The target is a Cellulomonas protein annotated as a peptidase M15B and M15C DD-carboxypeptidase VanY/endolysin, possibly a single domain of it. Its site is a largely helical surface with exposed nonpolar side chains, bordered by charged residues and a short strand.

Target sequence: MRQTRTNGRVPDSELCDLWQRPYRDRADAAESLFSLNALYVARFGEPMCLSSGYRSYEEQAALRRKKGGIAAPAGLSNHGWGLAVDFCSETYAGERGDWLWANAATFGWENPEWARKGGSGYYEPWHWEYKSAVEAMKEAGTS

Starting minibinder, 87 residues: MSNFKKQGFSKENVEKAYDAAIEGAKRNIEKGKAKERLEKRLKKAEKDKKEVMEELEEAEKKGKKEEKDKIFWKFVLLLLGLEHLLK

Computed backbone of the complex, before any changes:
């Protein structure tokens, strides 16, 4: 089998709780995000603030019904792989946002091109992804 | 110039950082999530915390700012899994 899971159907045993309830991510993404968070806590004395993590297929479908075309259809969001988080504005903006931009790439996390001001999608400064795993998912899906 | 040299860490916040990581790993292990991976990470985090905090305490007693900065750099490398760059 080339994939062991489907978007929005990541097995519960492969999802780790993050430091802030109820947010979870895939174990590898979570591990790296905990390391980035440790650096953030060492700098600021408190953890990064989260507003989203893994979304199941059903959660993404419900979000799409509520928000329409702004939200990705179920099965098409990287939140459905457990490879994305949304940060609260107190983390992604201001001095802490500048810090995040300066440091996250070292831990494999990025605000992807499509989500940037002037990018190819909706401007989502809160939306960050575990880049190498997202790219691996794209390659597996296109080969 | 490295982004990490601009961080402005404190011993107290480094301890908080390790405690948060250790608590997170323990909670996930208790729930049976990624147990083997997280047990390795917990053991490493506990070992790293002990080493880093002892070294920071000693550097503070000696008043050696330059030694504290080296230990903060060690903290960063340990978070990145780049221990092999420590001589």
């Amino acid at each position: 089998m080339r994939q062991t899971r489907t978007n929005g159907r990541v097995p519960d045993s492969e999802l780790c709780d993050l430091w802030q309830r109820p947010y979870r991510d895939r174990a590898d993404a979570a591990e790296s995000l905990f390391s980035l968070n440790a650096l953030y806590v060492a700098r600021f004395g408190e953890p990064m603030c989260l507003s989203s993590g893994y979304r199941s297929y059903e959660e993404q479908a419900a979000l799409r019904r509520k928000k329409g075309g702004i939200a990705a259809p179920a099965g098409l969001s990287n939140h459905g792989w457990g490879l994305a988080v949304d940060f609260c504005s107190e983390t992604y903006a201001g001095e802490r946002g500048d810090w995040l931009w300066a440091n996250a790439a070292t831990f494999g996390w990025e605000n992807p091109e499509w989500a940037r001001k002037g990018g190819s999608g909706y401007y989502e400064p809160w939306h960050w992804e575990y880049k190498s795993a997202v790219e691996a998912m794209k390659e597996a899906g296109t080969s | 110039m490295s982004n990490f040299k601009k961080q402005g860490f404190s011993k107290e916040n480094v301890e908080k950082a390790y405690d948060a990581a250790i608590e997170g790993a323990k909670r996930n292990i208790e729930k049976g999530k990624a147990k083997e991976r997280l047990e390795k990470r917990l053991k490493k985090a506990e070992k790293d915390k002990k080493e880093v905090m002892e070294e920071l305490e000693e550097a503070e007693k000696k008043g050696k700012k330059e030694e504290k900065d080296k230990i903060f750099w060690k903290f960063v490398l340990l978070l990145l899994g780049l221990e092999h760059l420590l001589k």

At the outset, binder F9, A17, F75 and L79 cover the target's nonpolar patch of A38, L39, V41 and A42, while binder lysines and arginines pair with target D17 and E31. All structures and binding effects described here are computed, and none has been checked by experiment.

The first variant, L80I, is predicted to bind more tightly than the starting design. Position 80 lies in binder helix 4, where leucine and isoleucine both rest against target T106 and F107. The branching of the side chain changes but its partners do not, so the contacts leave the gain unexplained. L80I is carried forward.

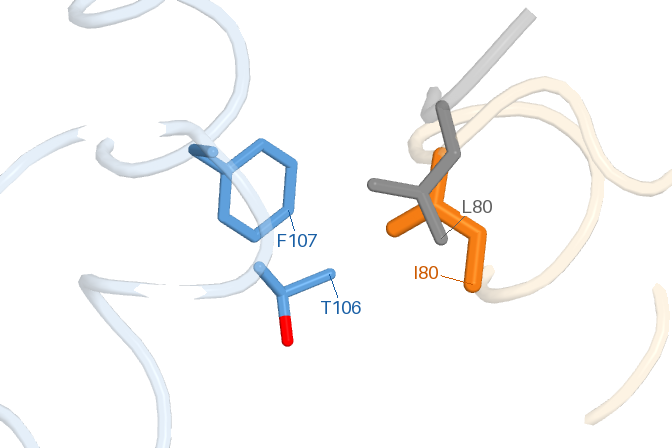
L80I beside target T106 and F107, with the old side chain in gray, the new one in orange and target residues in blue. These views use one predicted model apiece and draw its polar contacts as dashes; the text counts only contacts that most of the models share.

With N13Q/K31R/R41N, predicted binding is much weaker than for the best design so far. Binder Q13 stays against target A42 and adds a hydrogen bond to its backbone. Binder R31 keeps the salt bridge to target D17 but lies near the like-charged target R21, and binder N41 hydrogen-bonds to target E31. Elsewhere, binder K33 loses its bond to the backbone of target L15. That loss and the charge repulsion may outweigh the new bonds, though no single substitution can be blamed.

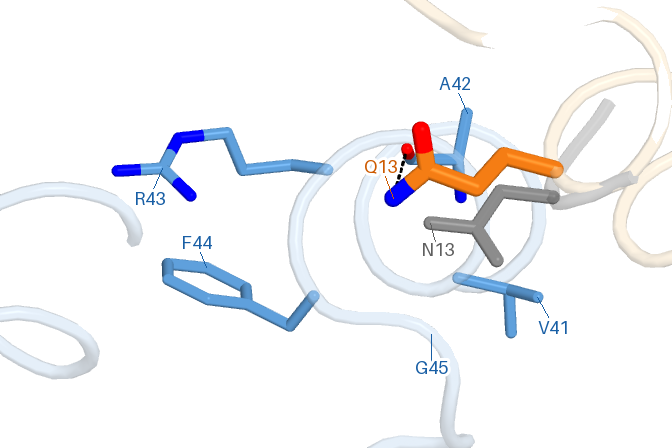
N13Q with target residues V41 through G45.

F75K is strongly disfavored by the calculation. The phenylalanine in binder helix 4 lies against target A42, whereas the lysine cannot be placed reliably. A likely cost is the exchange of an aromatic ring for a charge at a nonpolar patch, and F75 stays.

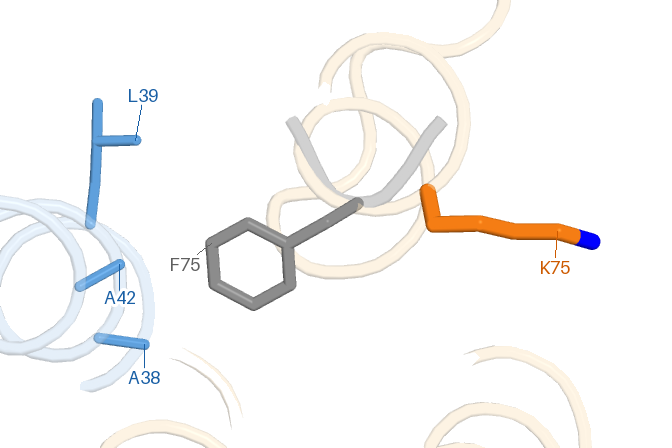
F75K with target A38, L39 and A42.

V76I leaves predicted affinity about the same. The extra methylene turns a marginal contact between this helix 4 position and target L39 into fuller packing, but binder K31 also ends up near the positive target R21. With no clear net benefit, valine is retained.

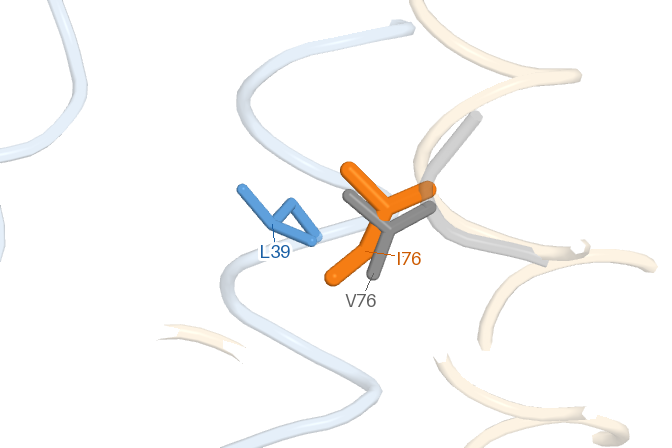
V76I beside target L39.

R27K also makes little difference to predicted binding. In the best design so far, R27 of binder helix 2 forms a salt bridge with target D17 while sitting close to target R21. Lysine makes no lasting contact, so losing an attraction and a repulsion together may roughly cancel out. The substitution is not kept.

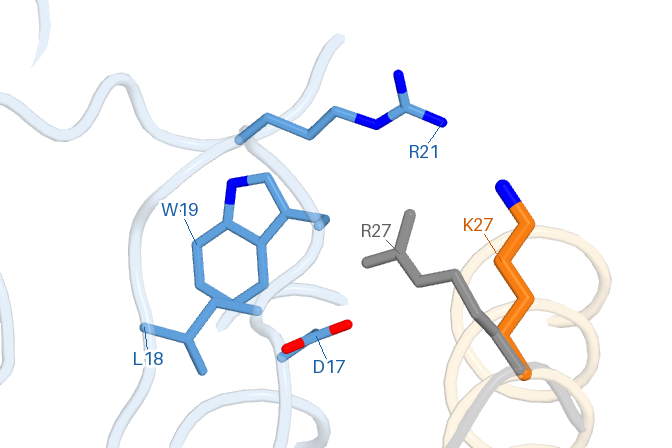
R27K with target D17, L18, W19 and R21.

Predicted affinity decreases with N13G. Asparagine in binder helix 2 rests on target A42, while glycine only grazes target V41 and A42. The lost packing is a plausible cause, and the flexibility of glycine may also make the helix less stable.

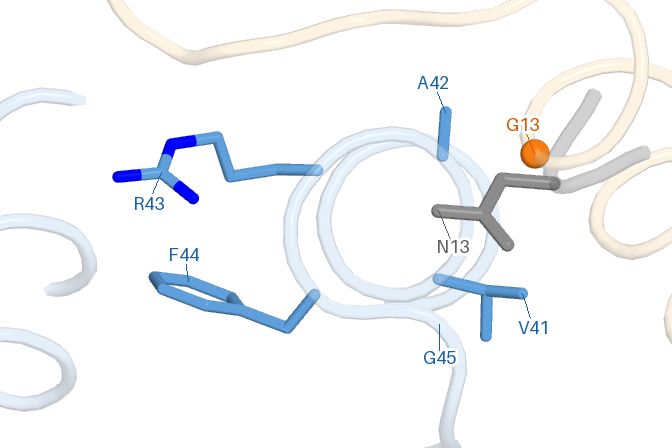
N13G alongside the target stretch from V41 to G45.

The variant F9I/N13G/L38A is predicted to bind more weakly. The ring of binder loop residue F9 spans target L39, A42 and R43, and isoleucine holds none of these contacts. Glycine again thins the packing at position 13, and alanine in binder helix 3 gives up a faint contact with target C16. Since N13G is unfavorable alone, the cost of the other two substitutions is uncertain. All three are set aside.

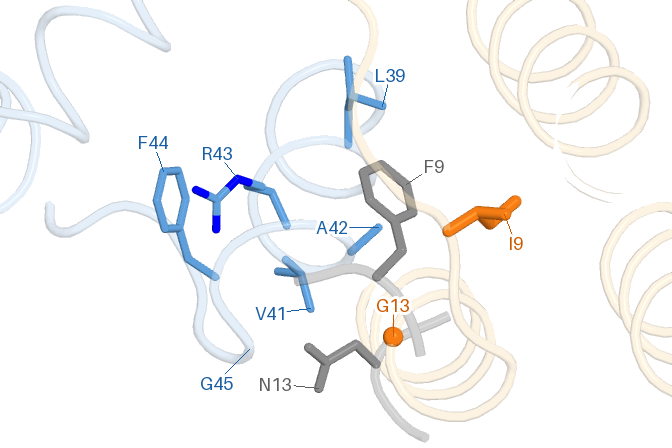
N13G and F9I near target L39, V41, A42 and R43.

F75W is expected to reduce affinity sharply. Tryptophan reaches target A38 and L39 as well as A42, the partner of the original phenylalanine, so the contacts alone do not account for the drop. The larger ring may be hard to fit without disturbing its neighbors. Taken with F75K, this suggests that position 75 is sensitive to both size and polarity.

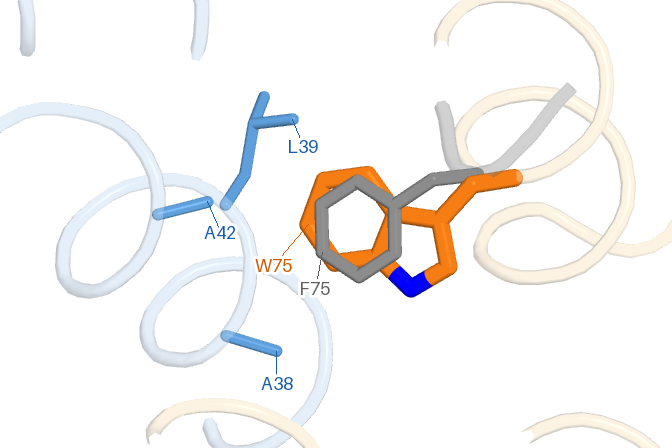
F75W next to target A38, L39 and A42.

Predicted affinity increases with R27H. Histidine packs against target D17 and hydrogen-bonds to it, replacing the arginine's salt bridge, and the like-charge pairing with target R21 disappears. Being mostly neutral, histidine can plausibly engage the aspartate without repelling the nearby arginine. This fits R27K, which removes the repulsion but loses the aspartate too. R27H joins L80I in the best design so far.

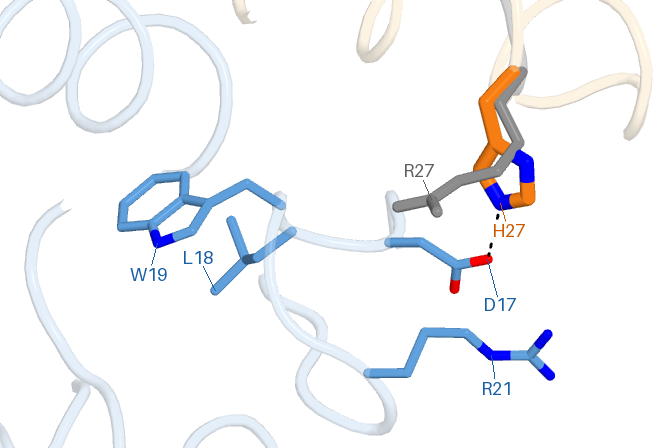
R27H with target D17, L18, W19 and R21.

The calculation is essentially indifferent to R41A. Arginine in binder helix 3 lies along target E31 and forms a salt bridge with it, while alanine hardly reaches it. Binder R37 also pairs with that glutamate and now regains a contact with target A27, which may cushion the loss. R41 remains.

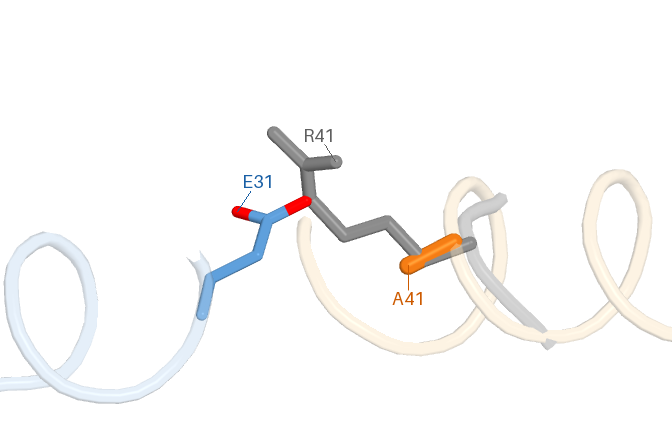
R41A beside target E31.

A21L/G24N/I80L is expected to enhance affinity. In binder helix 2, A21 has no stable target contact and G24 only brushes target F34. After substitution, binder L21 packs against target F34 and A38, and binder N24 also meets that aromatic ring. Position 80 returns to leucine, still against target T106 and F107. Binder H27 gains packing and a hydrogen bond with target R21, and binder R41 bonds to the backbone of target E31. Covering target F34 is the likeliest explanation, given the earlier preference for isoleucine at 80, but the individual shares are unresolved. This variant becomes the best design so far.

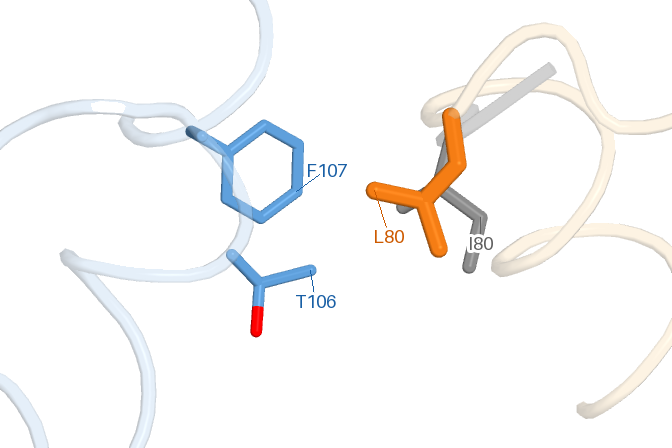
I80L beside target T106 and F107.

A17K makes predicted binding far weaker. The alanine methyl group in binder helix 2 nestles among target A38, V41 and A42, and the modeling finds no dependable placement for lysine. A long, charged side chain probably has neither room nor a polar partner here.

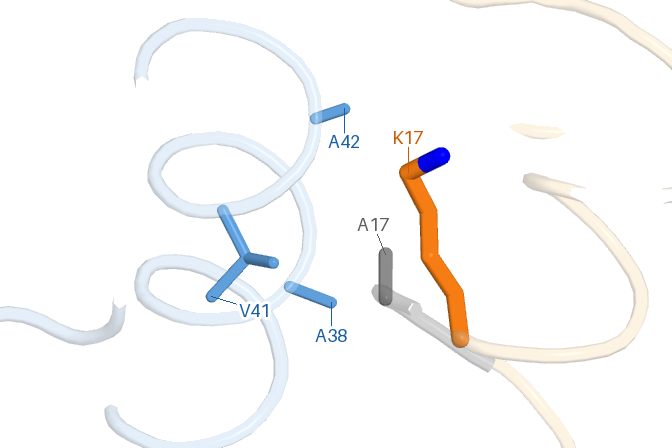
A17K with target A38, V41 and A42.

With Q7S, predicted affinity is nearly unchanged. This binder loop position keeps its backbone hydrogen bond to target R43, but the shorter serine loses the bond to target W99. The salt bridge between binder K33 and target D12 also goes. Neither lost interaction appears essential, though the variant offers no advantage and Q7 is kept.

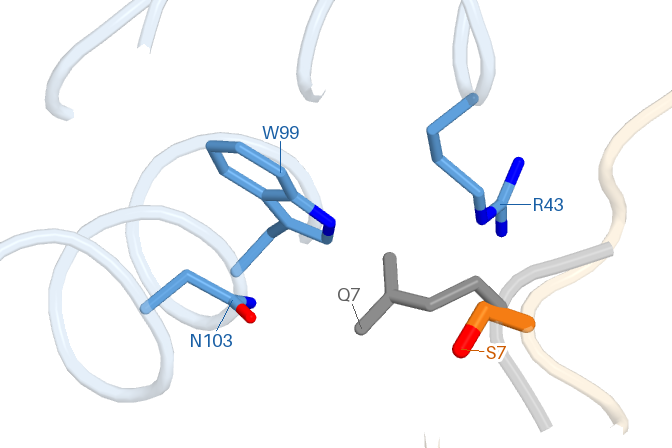
Q7S with target R43, W99 and N103.

L38F is neither favored nor disfavored by the calculation. Leucine in binder helix 3 only skims target C16 and E31, whereas phenylalanine settles against target C16 and F34. The contacts do not show why this added packing brings no gain, and leucine stays.

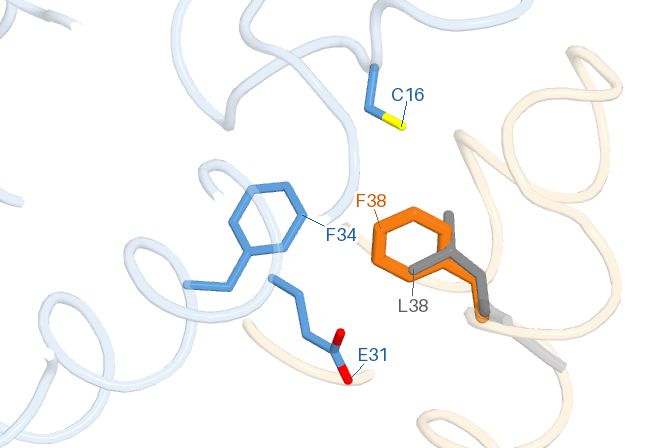
L38F near target C16, E31 and F34.

Predicted binding holds about level with R37N. Arginine in binder helix 3 runs across target A27, D28 and E31 and forms a salt bridge with the last, while asparagine offers just a hydrogen bond to E31. As with R41A, one arginine seems dispensable when the other remains, perhaps because water competes with surface salt bridges. The substitution is not carried forward.

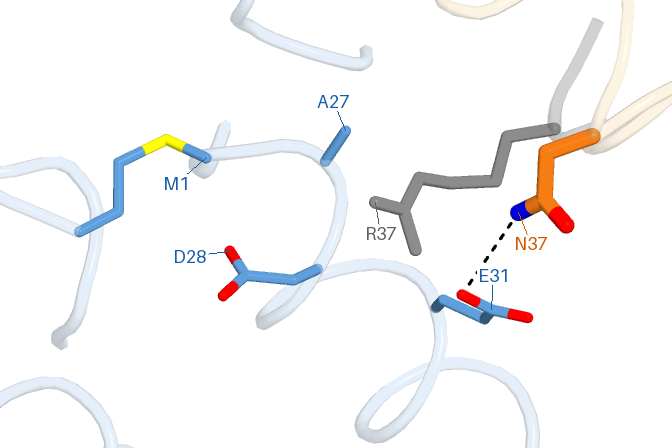
R37N with target M1, A27, D28 and E31.

For F9L/V14I/A17E, predicted affinity decreases steeply. Binder L9 retains target A42 but loses L39 and R43, and binder I14 in helix 2 lacks the valine's slight contact with A42. Binder E17 puts a carboxylate against the nonpolar target A38 and V41 and no longer meets A42. The backbone bond from binder Q7 to target R43 and the salt bridge from binder K31 to target D17 also vanish. Bulk and charge at position 17 are plausible causes, as with A17K, but the three effects cannot be separated.

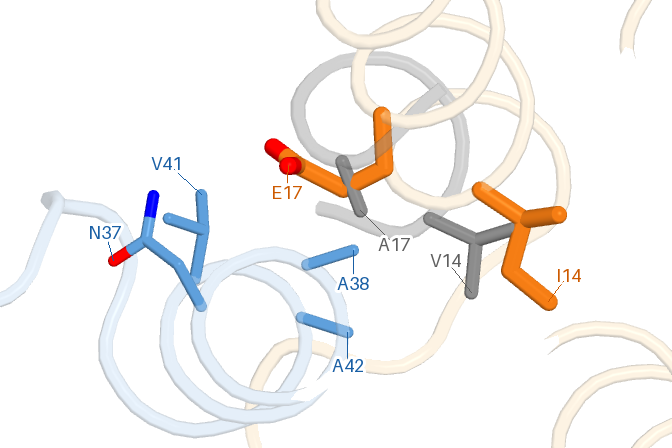
A17E and V14I with target N37, A38, V41 and A42.

A17V is predicted to bind much more weakly. Valine touches the same target residues as alanine, A38, V41 and A42, but its surroundings rearrange: binder F9 loses target L39 and A42, and binder Q7 loses its backbone bond to target R43. Valine is uncharged, so excess size is the simplest explanation common to all three replacements at 17. Even a little more bulk may displace the neighboring loop, and alanine is retained.

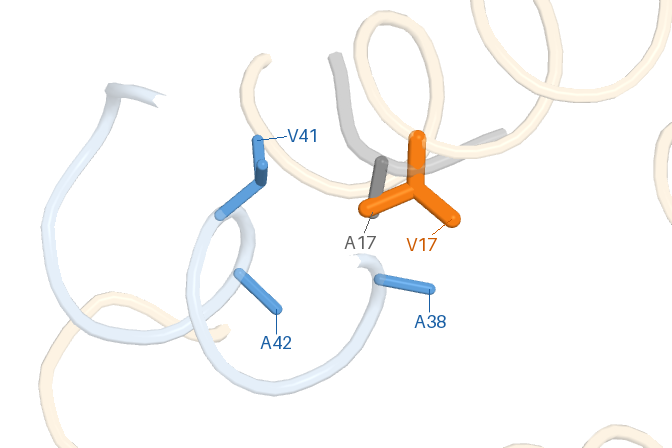
A17V with target A38, V41 and A42.

The best design overall carries A21L/G24N/R27H, with position 80 back at its original leucine. Its predicted binding is much stronger than that of the starting design, and its interface is modeled with confidence.

Final sequence: MSNFKKQGFSKENVEKAYDALIENAKHNIEKGKAKERLEKRLKKAEKDKKEVMEELEEAEKKGKKEEKDKIFWKFVLLLLGLEHLLK

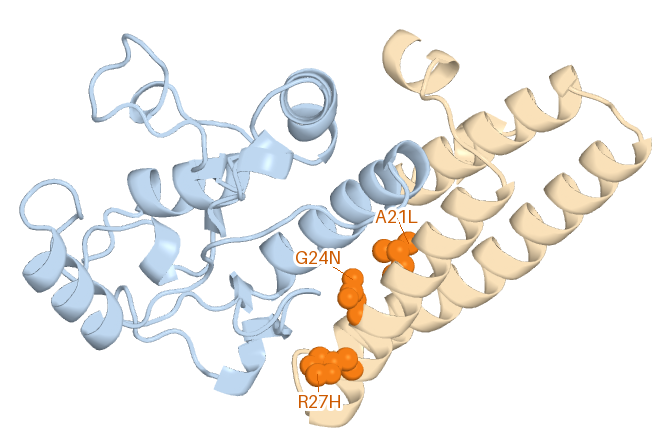
The final complex, with the target in pale blue, the binder in pale orange and side chains that differ from the start as orange spheres.

The predictions favor a close nonpolar fit along the target helix that runs through F34, A38, L39, V41 and A42. On the binder, this means a small alanine at 17 and phenylalanine at 75, supported by asparagine at 13. F9 and L79 complete that patch, although neither is varied alone. Leucine at 21 and asparagine at 24, introduced together, extend the coverage to target F34, and either leucine or isoleucine at 80 covers target T106 and F107.

At the polar edge, where target D17 and R21 sit close together, the calculation prefers a hydrogen-bonding histidine at binder position 27 to arginine or lysine. Binder positions 7, 37, 38, 41 and 76 each tolerate the single substitution tried. The changes to avoid are added bulk or charge at 17, lysine or tryptophan at 75, and glycine at 13. Extra contacts alone do not ensure stronger predicted binding, and larger side chains appear to help only where the interface has room for them.